# Mutating a minibinder against a Fictibacillus endospore appendage protein

The target was the endospore appendages core domain-containing protein from Fictibacillus.

Target sequence (possibly a single domain of the protein): MKQRARPNLCPASSPPESCSCIYPRNKEPFFPVPPSQPEVITDEISGTIQQPSDGRPVQYWRWLDRENLPAASLTITSQCLSVMDVYVDTTGNGQSDMLVFTISQYGQSRSATLPCIAALEIVCSGHTELCSGRYGLSIHYIKR

Starting minibinder: VIVFIKKFIQGGNPQVIVRFEDDDKILYEQVIFLPPPPSTLEEAIEAAEEIIRRLRRRRERRRRRRRRR

Predicted structure:
């Protein structure tokens, strides 16, 4: 184990010289840094919802890395009178069958926090021909 | 790195898929639906390019706020 390095030497050693204290930027090392930890990345994804109000699901986003589904915060805002049912895939099996919430009022926003998400789909129904709005998805995943 | 992919659905409007990758690993994709007809392949390409430009600017602003301070 090469733990010798006490990083910030003192200038003091000195009997003369060859000891010059190079002070690296990692000054007082209170502890050695542990082995590297996984890096967590956050991406923010947003877009417009626009789809027929015909009861057919439309997928707006999906995760393609087969390992470690990301966690996410999801916000949907309706800009229509149609009813939006918001579905996600929480297992990565290709089926977005978990209903997270429904938005039924014009201008309403709803949010949820999900420990795992692999896809976002929206089903719209109602009297208007088009269903419109916006979605925001903040995902958190481990880089590896 | 953002990969642009064009997708056509036979008999319907084109869909644009923007795939996001990092170090040659594809992570996720966003599916963009274009406005109602008529949407041509050229319109789909232009819409996707605009989306990609917006995403690049957003990522640059976020990096500047973290690193240029």
């Amino acid at each position: 184990m090469k733990q010798r390095a006490r990083p910030n030497l003192c200038p003091a050693s000195s009997p003369p010289e060859s000891c010059s204290c190079i002070y690296p930027r990692n000054k007082e090392p209170f502890f050695p840094v542990p082995p590297s930890q996984p890096e967590v990345i956050t991406d923010e994804i947003s877009g417009t919802i626009q789809q027929p109000s015909d009861g057919r699901p439309v997928q707006y986003w999906r995760w393609l890395d087969r390992e470690n589904l990301p966690a996410a915060s999801l916000t949907i805002t309706s800009q229509c009178l149609s009813v939006m049912d918001v579905y996600v895939d929480t297992t990565g099996n290709g089926q977005s069958d978990m209903l997270v919430f429904t938005i039924s009022q014009y201008g309403q926003s709803r949010s949820a926090t999900l420990p795992c998400i692999a896809a976002l789909e929206i089903v719209c129904s109602g009297h208007t021909e088009l269903c419109s709005g916006r979605y925001g998805l903040s995902i958190h995943y481990i880089k590896r | 790195v953002i990969v642009f992919i064009k997708k056509f659905i036979q008999g319907g409007n084109p869909q644009v898929i923007v795939r996001f990758e990092d170090d040659d690993k594809i992570l996720y994709e966003q599916v963009i639906f274009l406005p109602p007809p008529p949407s041509t392949l050229e319109e789909a390409i232009e819409a996707a390019e605009e989306i990609i430009r917006r995403l690049r600017r957003r990522r640059e602003r976020r990096r500047r706020r973290r690193r240029r301070r």

Nothing was measured at the bench; all structures and effects on binding are a model's predictions.

## Q30H

With Q30H, predicted binding was weaker than for the starting design. Q30, on the binder's third strand, had rested against target I45 and hydrogen-bonded to Y135 and the backbone of S46. The histidine mutant could not be placed reliably on the target. A rigid, polar ring may fit poorly beside I45.

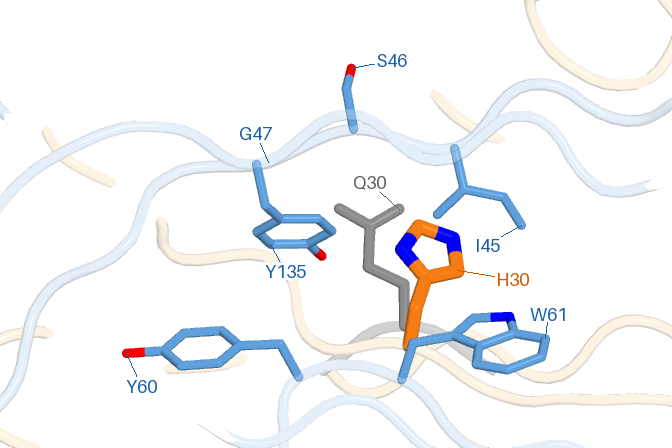
Q30H near target I45, S46 and Y135, with the old side chain gray, the new one orange and target residues blue. Throughout, dashed lines are the polar contacts of just the one model drawn; the text follows the consensus of the predictions, so the two can differ.

## I26G and R62Y

This pair was predicted to diminish binding sharply. Binder I26, on the third strand, had leaned on target L64, while the binder's helical R62 had formed a salt bridge with target E44. No dependable complex emerged. Glycine removes a hydrophobic side chain and tends to loosen strands, a plausible cause, though neither mutation was tested alone.

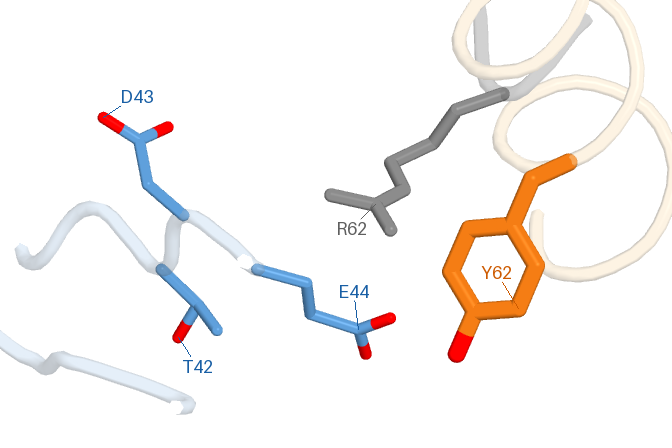
Binder R62Y, overlaid on the earlier pose, near target T42, D43 and E44.

## L27H

The predicted effect of L27H was strongly negative. Binder L27 had nestled against target W63 and Y141, with its backbone hydrogen-bonded to L64 and D65. With histidine there, the binding mode became uncertain, suggesting that this aromatic patch prefers leucine's nonpolar surface to a polar ring.

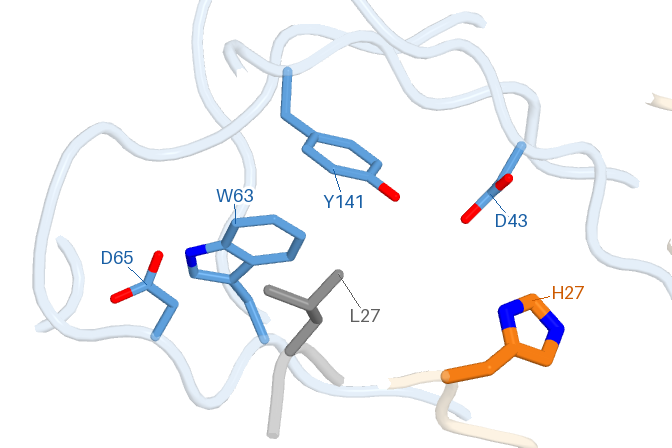
L27H, overlaid on the earlier pose, beside target W63, D65 and Y141.

## R19E, I26G, Y28M and Q30H

By the model, this mutant was far less likely to bind. R19, on the binder's second strand, had touched target L64 and sat near the like-charged target R62. Binder Y28 had hydrogen-bonded to target D43 while lying against I45, W61, W63 and I139.

Glutamate might have relieved the repulsion, but methionine lacks tyrosine's ring and hydroxyl, and the other mutations had already appeared in setbacks. The complex was unresolved, and the blame could not be divided.

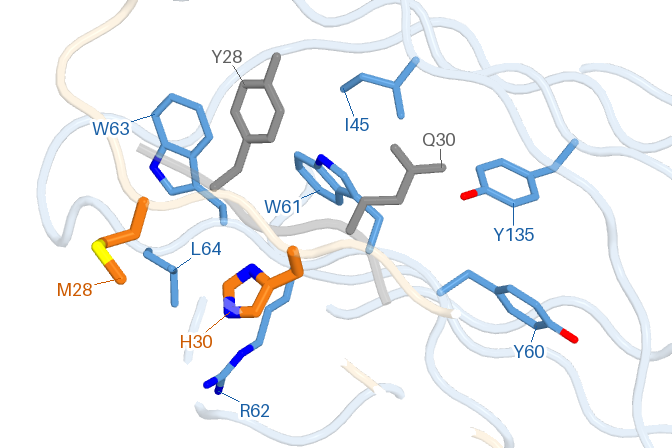
Y28M and Q30H, overlaid on the earlier pose, near target I45, W61, W63 and Y135.

## I26V and L27F

Predicted binding was much weaker with I26V and L27F, and the model found no convincing arrangement. Both binder positions stayed hydrophobic, but valine offers less surface to target L64, and phenylalanine may be too bulky beside W63 and Y141. Shape seemed to matter here as well as hydrophobicity.

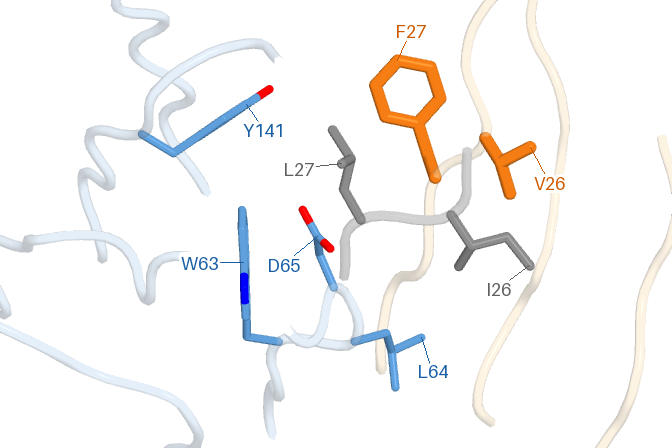
L27F and I26V, overlaid on the earlier pose, near target W63, L64 and Y141.

## R19V and E29D

Together these had a large negative predicted effect. Binder E29 had paired with target R62 through both its backbone and a salt bridge, and like binder R19 it had touched L64. The mutant's position was undetermined. Aspartate keeps the charge but has less reach and is a poorer strand former, although R19V may also have contributed.

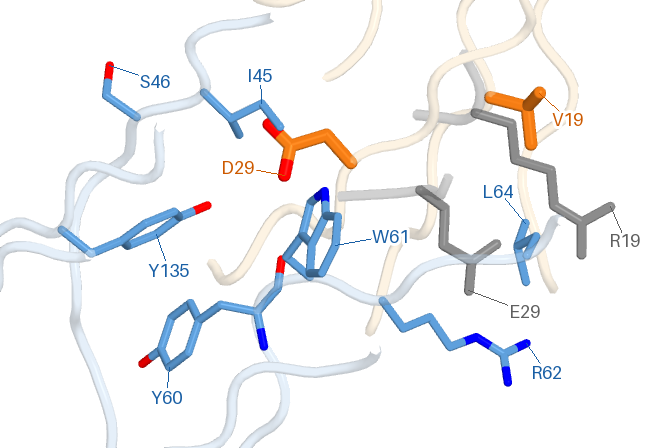
E29D and R19V, overlaid on the earlier pose, near target Y60, R62 and L64.

## L27A and Y28Q

L27A with Y28Q left the binder much less likely to bind, by the model. The original side chains had together covered target I45, W61, W63, I139 and Y141. A methyl group and a polar amide would leave much of that hydrophobic surface bare, which probably explains why no trustworthy complex formed.

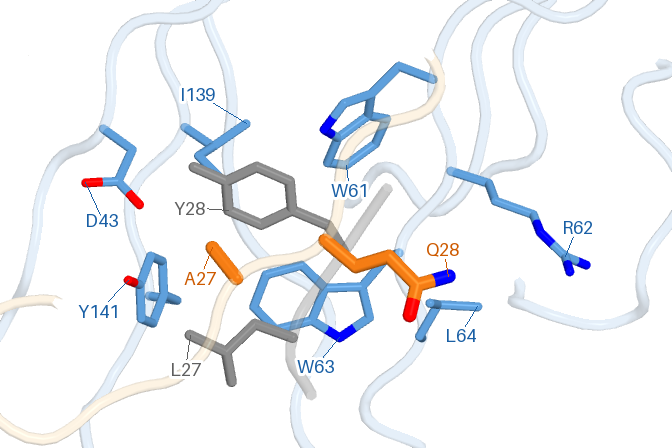
Y28Q and L27A, overlaid on the earlier pose, near target W61, W63, I139 and Y141.

## L27V

L27V was predicted to diminish binding, and its placement was unreliable. Valine suits strands, but it is shorter than leucine and may not reach target W63 and Y141 as well. No replacement for binder L27 had been carried forward, so the starting design remained the best design so far.

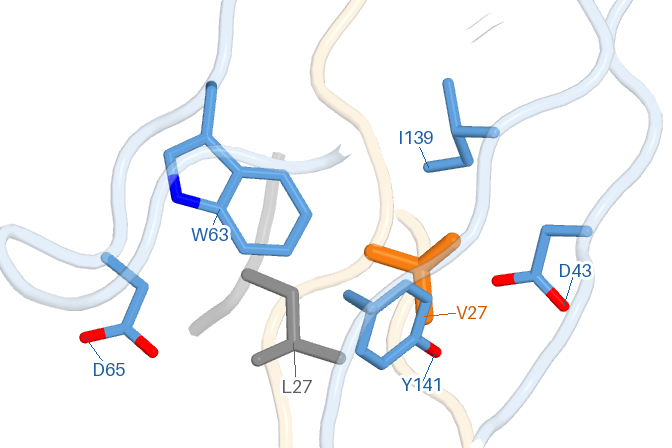
L27V, overlaid on the earlier pose, near target W63, I139 and Y141.

## Q30I and F33Y

Predicted binding was stronger, and this mutant became the best design so far. Binder I30 kept the contact with target I45 but gave up glutamine's hydrogen bonds, which were therefore dispensable in this combination. Isoleucine favors strands and plausibly suits a nonpolar neighbor.

In the following binder loop, F33 had lain against target Y60, whereas Y33 only grazed Q50. The binder also shifted, taking R19 away from target L64 and the repelling target R62. The credit could not be assigned to either mutation.

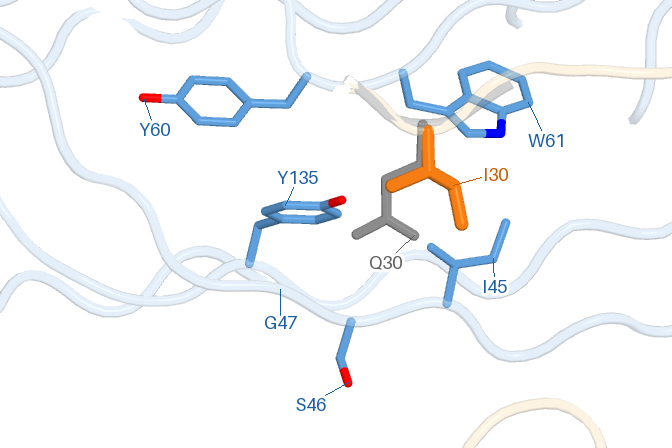
Q30I beside target I45, S46 and Y135.

## N13F and V31F

Predicted binding was essentially unchanged, and the pair was not kept. Binder loop position 13 had no persistent target contact before or after. On the third strand, F31 retained valine's contact and backbone hydrogen bond with target Y60 and also reached Q59 and R62.

Losses elsewhere may have offset this. Binder L27 and R58 lost hydrogen bonds to the backbones of target D65 and E44, respectively, and binder R62 left target T42.

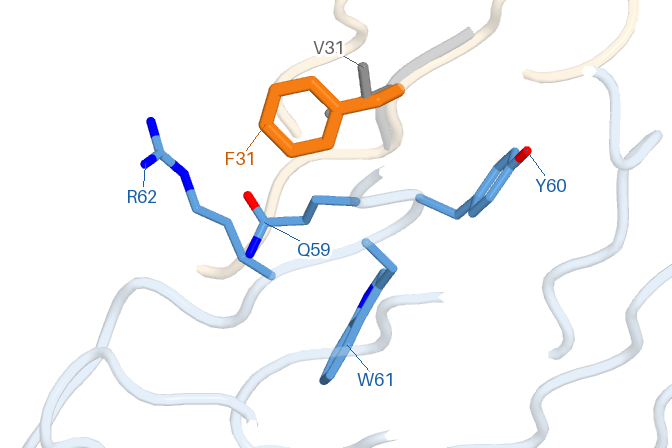
V31F against target Q59, Y60, W61 and R62.

## L55F

L55F had a negative predicted effect. L55, on the binder's helix, had brushed target D43, E44 and I45; phenylalanine brushed only D43, and the salt bridge from binder R62 to target E44 disappeared. The larger ring may have nudged the helix without gaining useful contact.

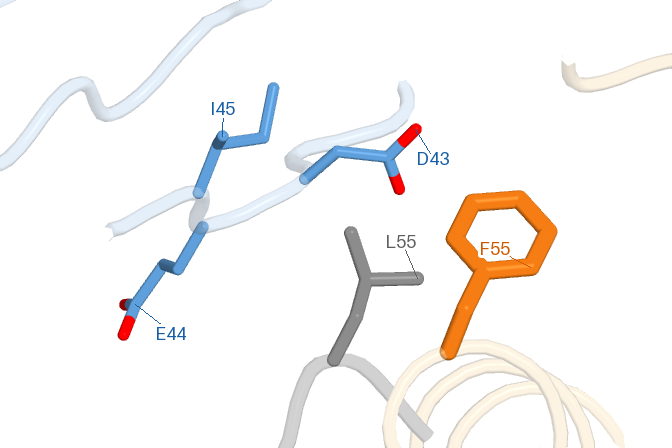
L55F near target D43, E44 and I45.

## K25Y

By the model, K25Y made binding far less likely. K25, early in the binder's third strand, had lain along target D65 and formed a salt bridge with it. Neutral tyrosine cannot make that charge pair, which may be why the mutant found no settled position.

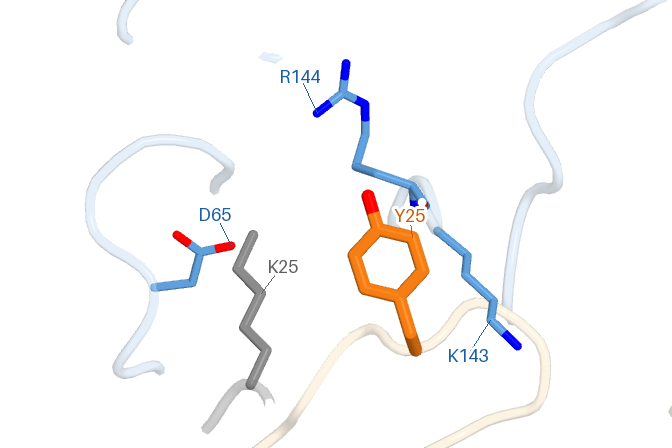
K25Y, overlaid on the earlier pose, near target D65, K143 and R144.

## E29A and L55I

Predicted binding was much weaker with these mutations, and the complex was poorly defined. Alanine at binder position 29 cannot form the salt bridge to target R62 and offers little to L64. Binder L55 had made only glancing contacts, so E29A was the likelier cause, though isoleucine is also less comfortable in a helix than leucine.

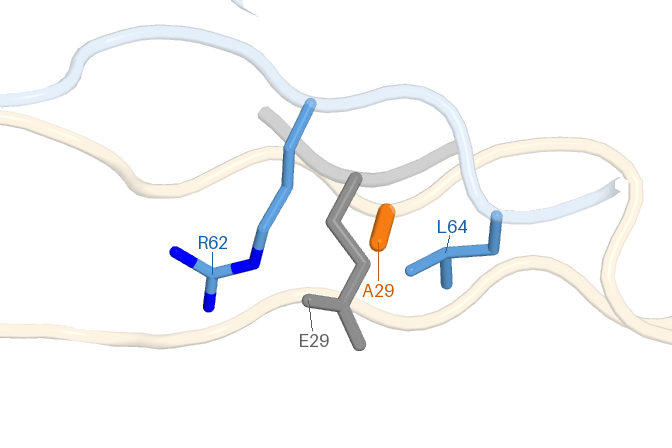
E29A, overlaid on the earlier pose, near target R62 and L64.

## N13F

On its own, N13F was predicted to diminish binding, leaving no reliable binding mode. The binder's loop asparagine had made no lasting contact with the target, so the contacts did not explain the result.

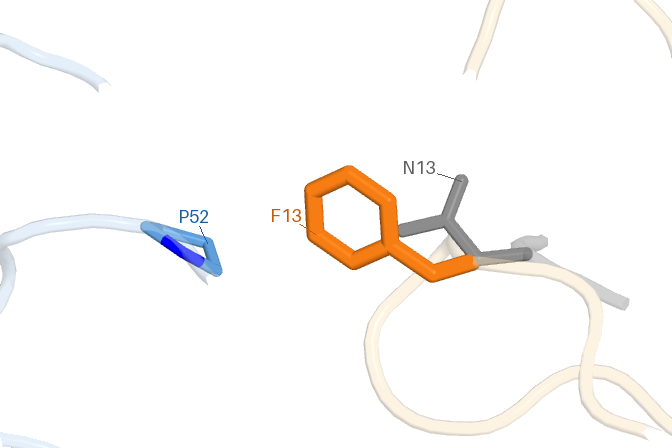
N13F, overlaid on the earlier pose, near target P52.

## Q10P, N13F, V31F and R62Y

This combination was predicted to boost binding and became the best design so far. Binder F31 spread across target Q59, Y60, W61 and R62, keeping the backbone bond to Y60. Neither binder loop position, 10 or 13, held a steady contact. Binder Y62 had none either, giving up arginine's hold on target T42 and E44. The hydrogen bonds from binder L27 to target D65 and from binder R58 to target E44 were also lost.

Since N13F with V31F had been neutral, adding Q10P and R62Y made the difference, perhaps through proline stiffening the loop. The result also pointed to I26G as the likelier problem in its earlier pairing with R62Y.

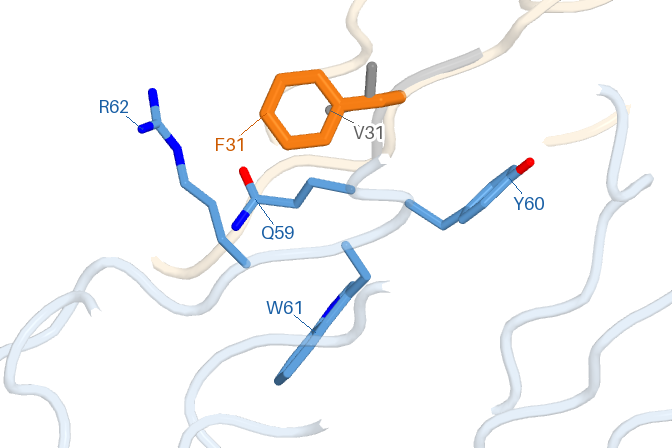
V31F beside target Q59, Y60, W61 and R62.

## R54P

The predicted effect of R54P was positive, and it was carried forward. R54, in the binder's helix, had sat close to target R134, whereas proline made no sustained contact. Binder D22 gained a salt bridge to target K143 and binder L55 settled against I45, while binder R58 left E44.

Relief of charge repulsion was a plausible explanation. Proline usually disrupts helices, so it may also have altered the helix's path.

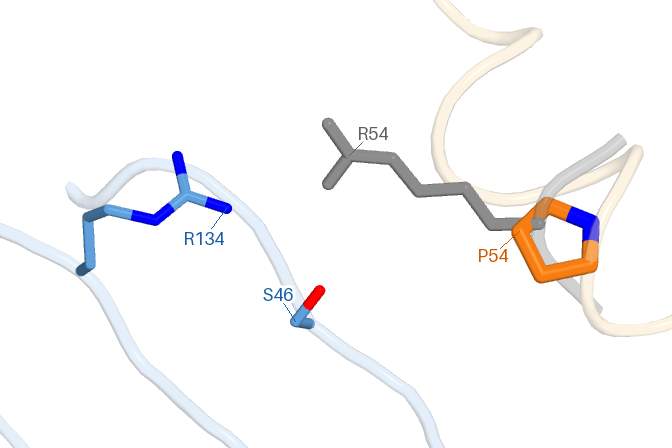
R54P near target S46 and R134.

## Y28K

Y28K made predicted binding much weaker, with no credible placement on the target. Lysine could in principle pair with target D43, but it would put a charge among I45, W61, W63 and I139, where the binder's tyrosine ring had sat. This single mutation supported the idea that the site needs a broad, mostly nonpolar side chain.

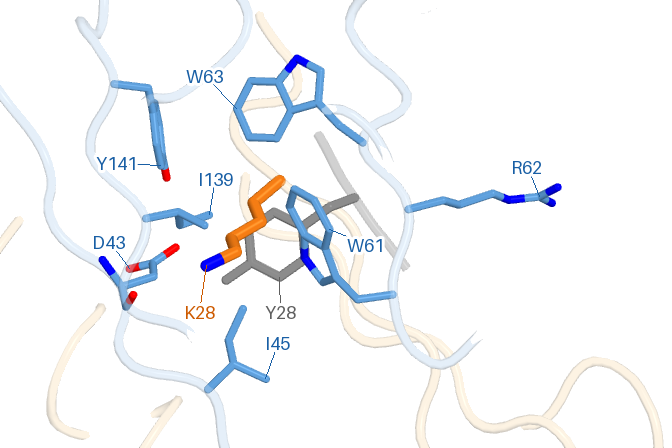
Y28K, overlaid on the earlier pose, among target D43, I45, W61, W63 and I139.

## E21V and I52A

The binder was more likely to bind with this pair, by the model, and both mutations were kept. Neither position 21, on its second strand, nor position 52, in its helix, held a steady target contact before or after. Binder Y33 gained firmer contact with target Q50. The effect was presumably indirect, perhaps because valine favors strands and alanine favors helices.

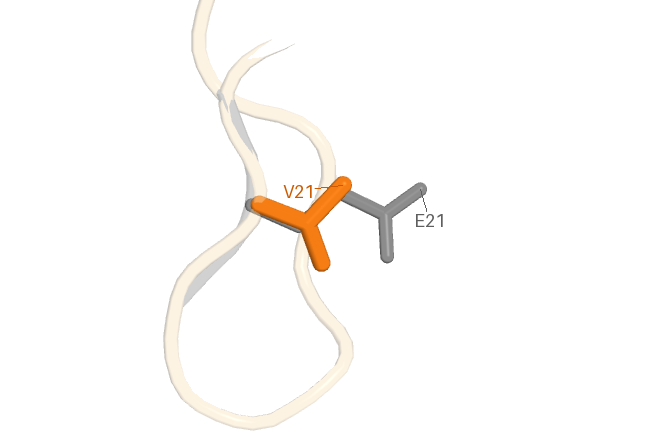
E21V, with the old binder overlaid on the new pose and no target residue close enough to draw.

## The final design

The last mutant was the best overall, with a confidently modelled interface and much stronger predicted binding than the start. It carried Q10P, N13F, E21V, Q30I, V31F, F33Y, I52A, R54P and R62Y.

Final sequence: VIVFIKKFIPGGFPQVIVRFVDDDKILYEIFIYLPPPPSTLEEAIEAAEEIARPLRRRRERYRRRRRRR

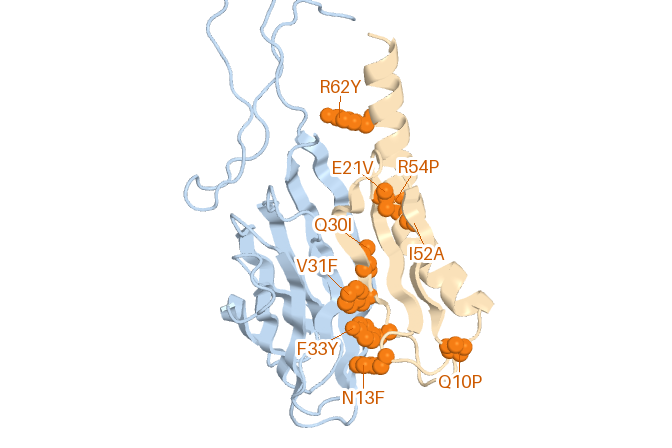
The final complex, with the target pale blue, the binder pale orange and side chains that differ from the start as orange spheres.

## What this target wants

The predictions favor a binder strand that pairs with target Y60, R62 and L64 through the backbones of binder positions 31, 29 and 27. Along it, they favor leucine at 27 against target W63 and Y141, and tyrosine at 28 to cover the hydrophobic patch and hydrogen-bond to D43. Aliphatic side chains at 26 and 30 suit target L64 and I45, and phenylalanine at 31 suits Q59 through R62, although these choices were only tested in combinations.

Complementary charges flank this core in the final model: binder K25 with target D65, E29 with R62, D22 and D23 with K143, R59 with D43, and R66 with E39. Aromatics extend the edges, with binder F13 on target Q51, P52 and V58, Y33 on Q50 and V58 through Y60, and Y62 on E39 and I41. F13 and Y62 lacked these contacts when first retained, so their value probably depends on the surrounding design.

The predictions argue against replacing binder L27 or Y28, removing the charge at 25, or placing histidine at 30, phenylalanine at 55 or a positive charge near target R134. Less directly, they also disfavor shortening binder I26 or E29.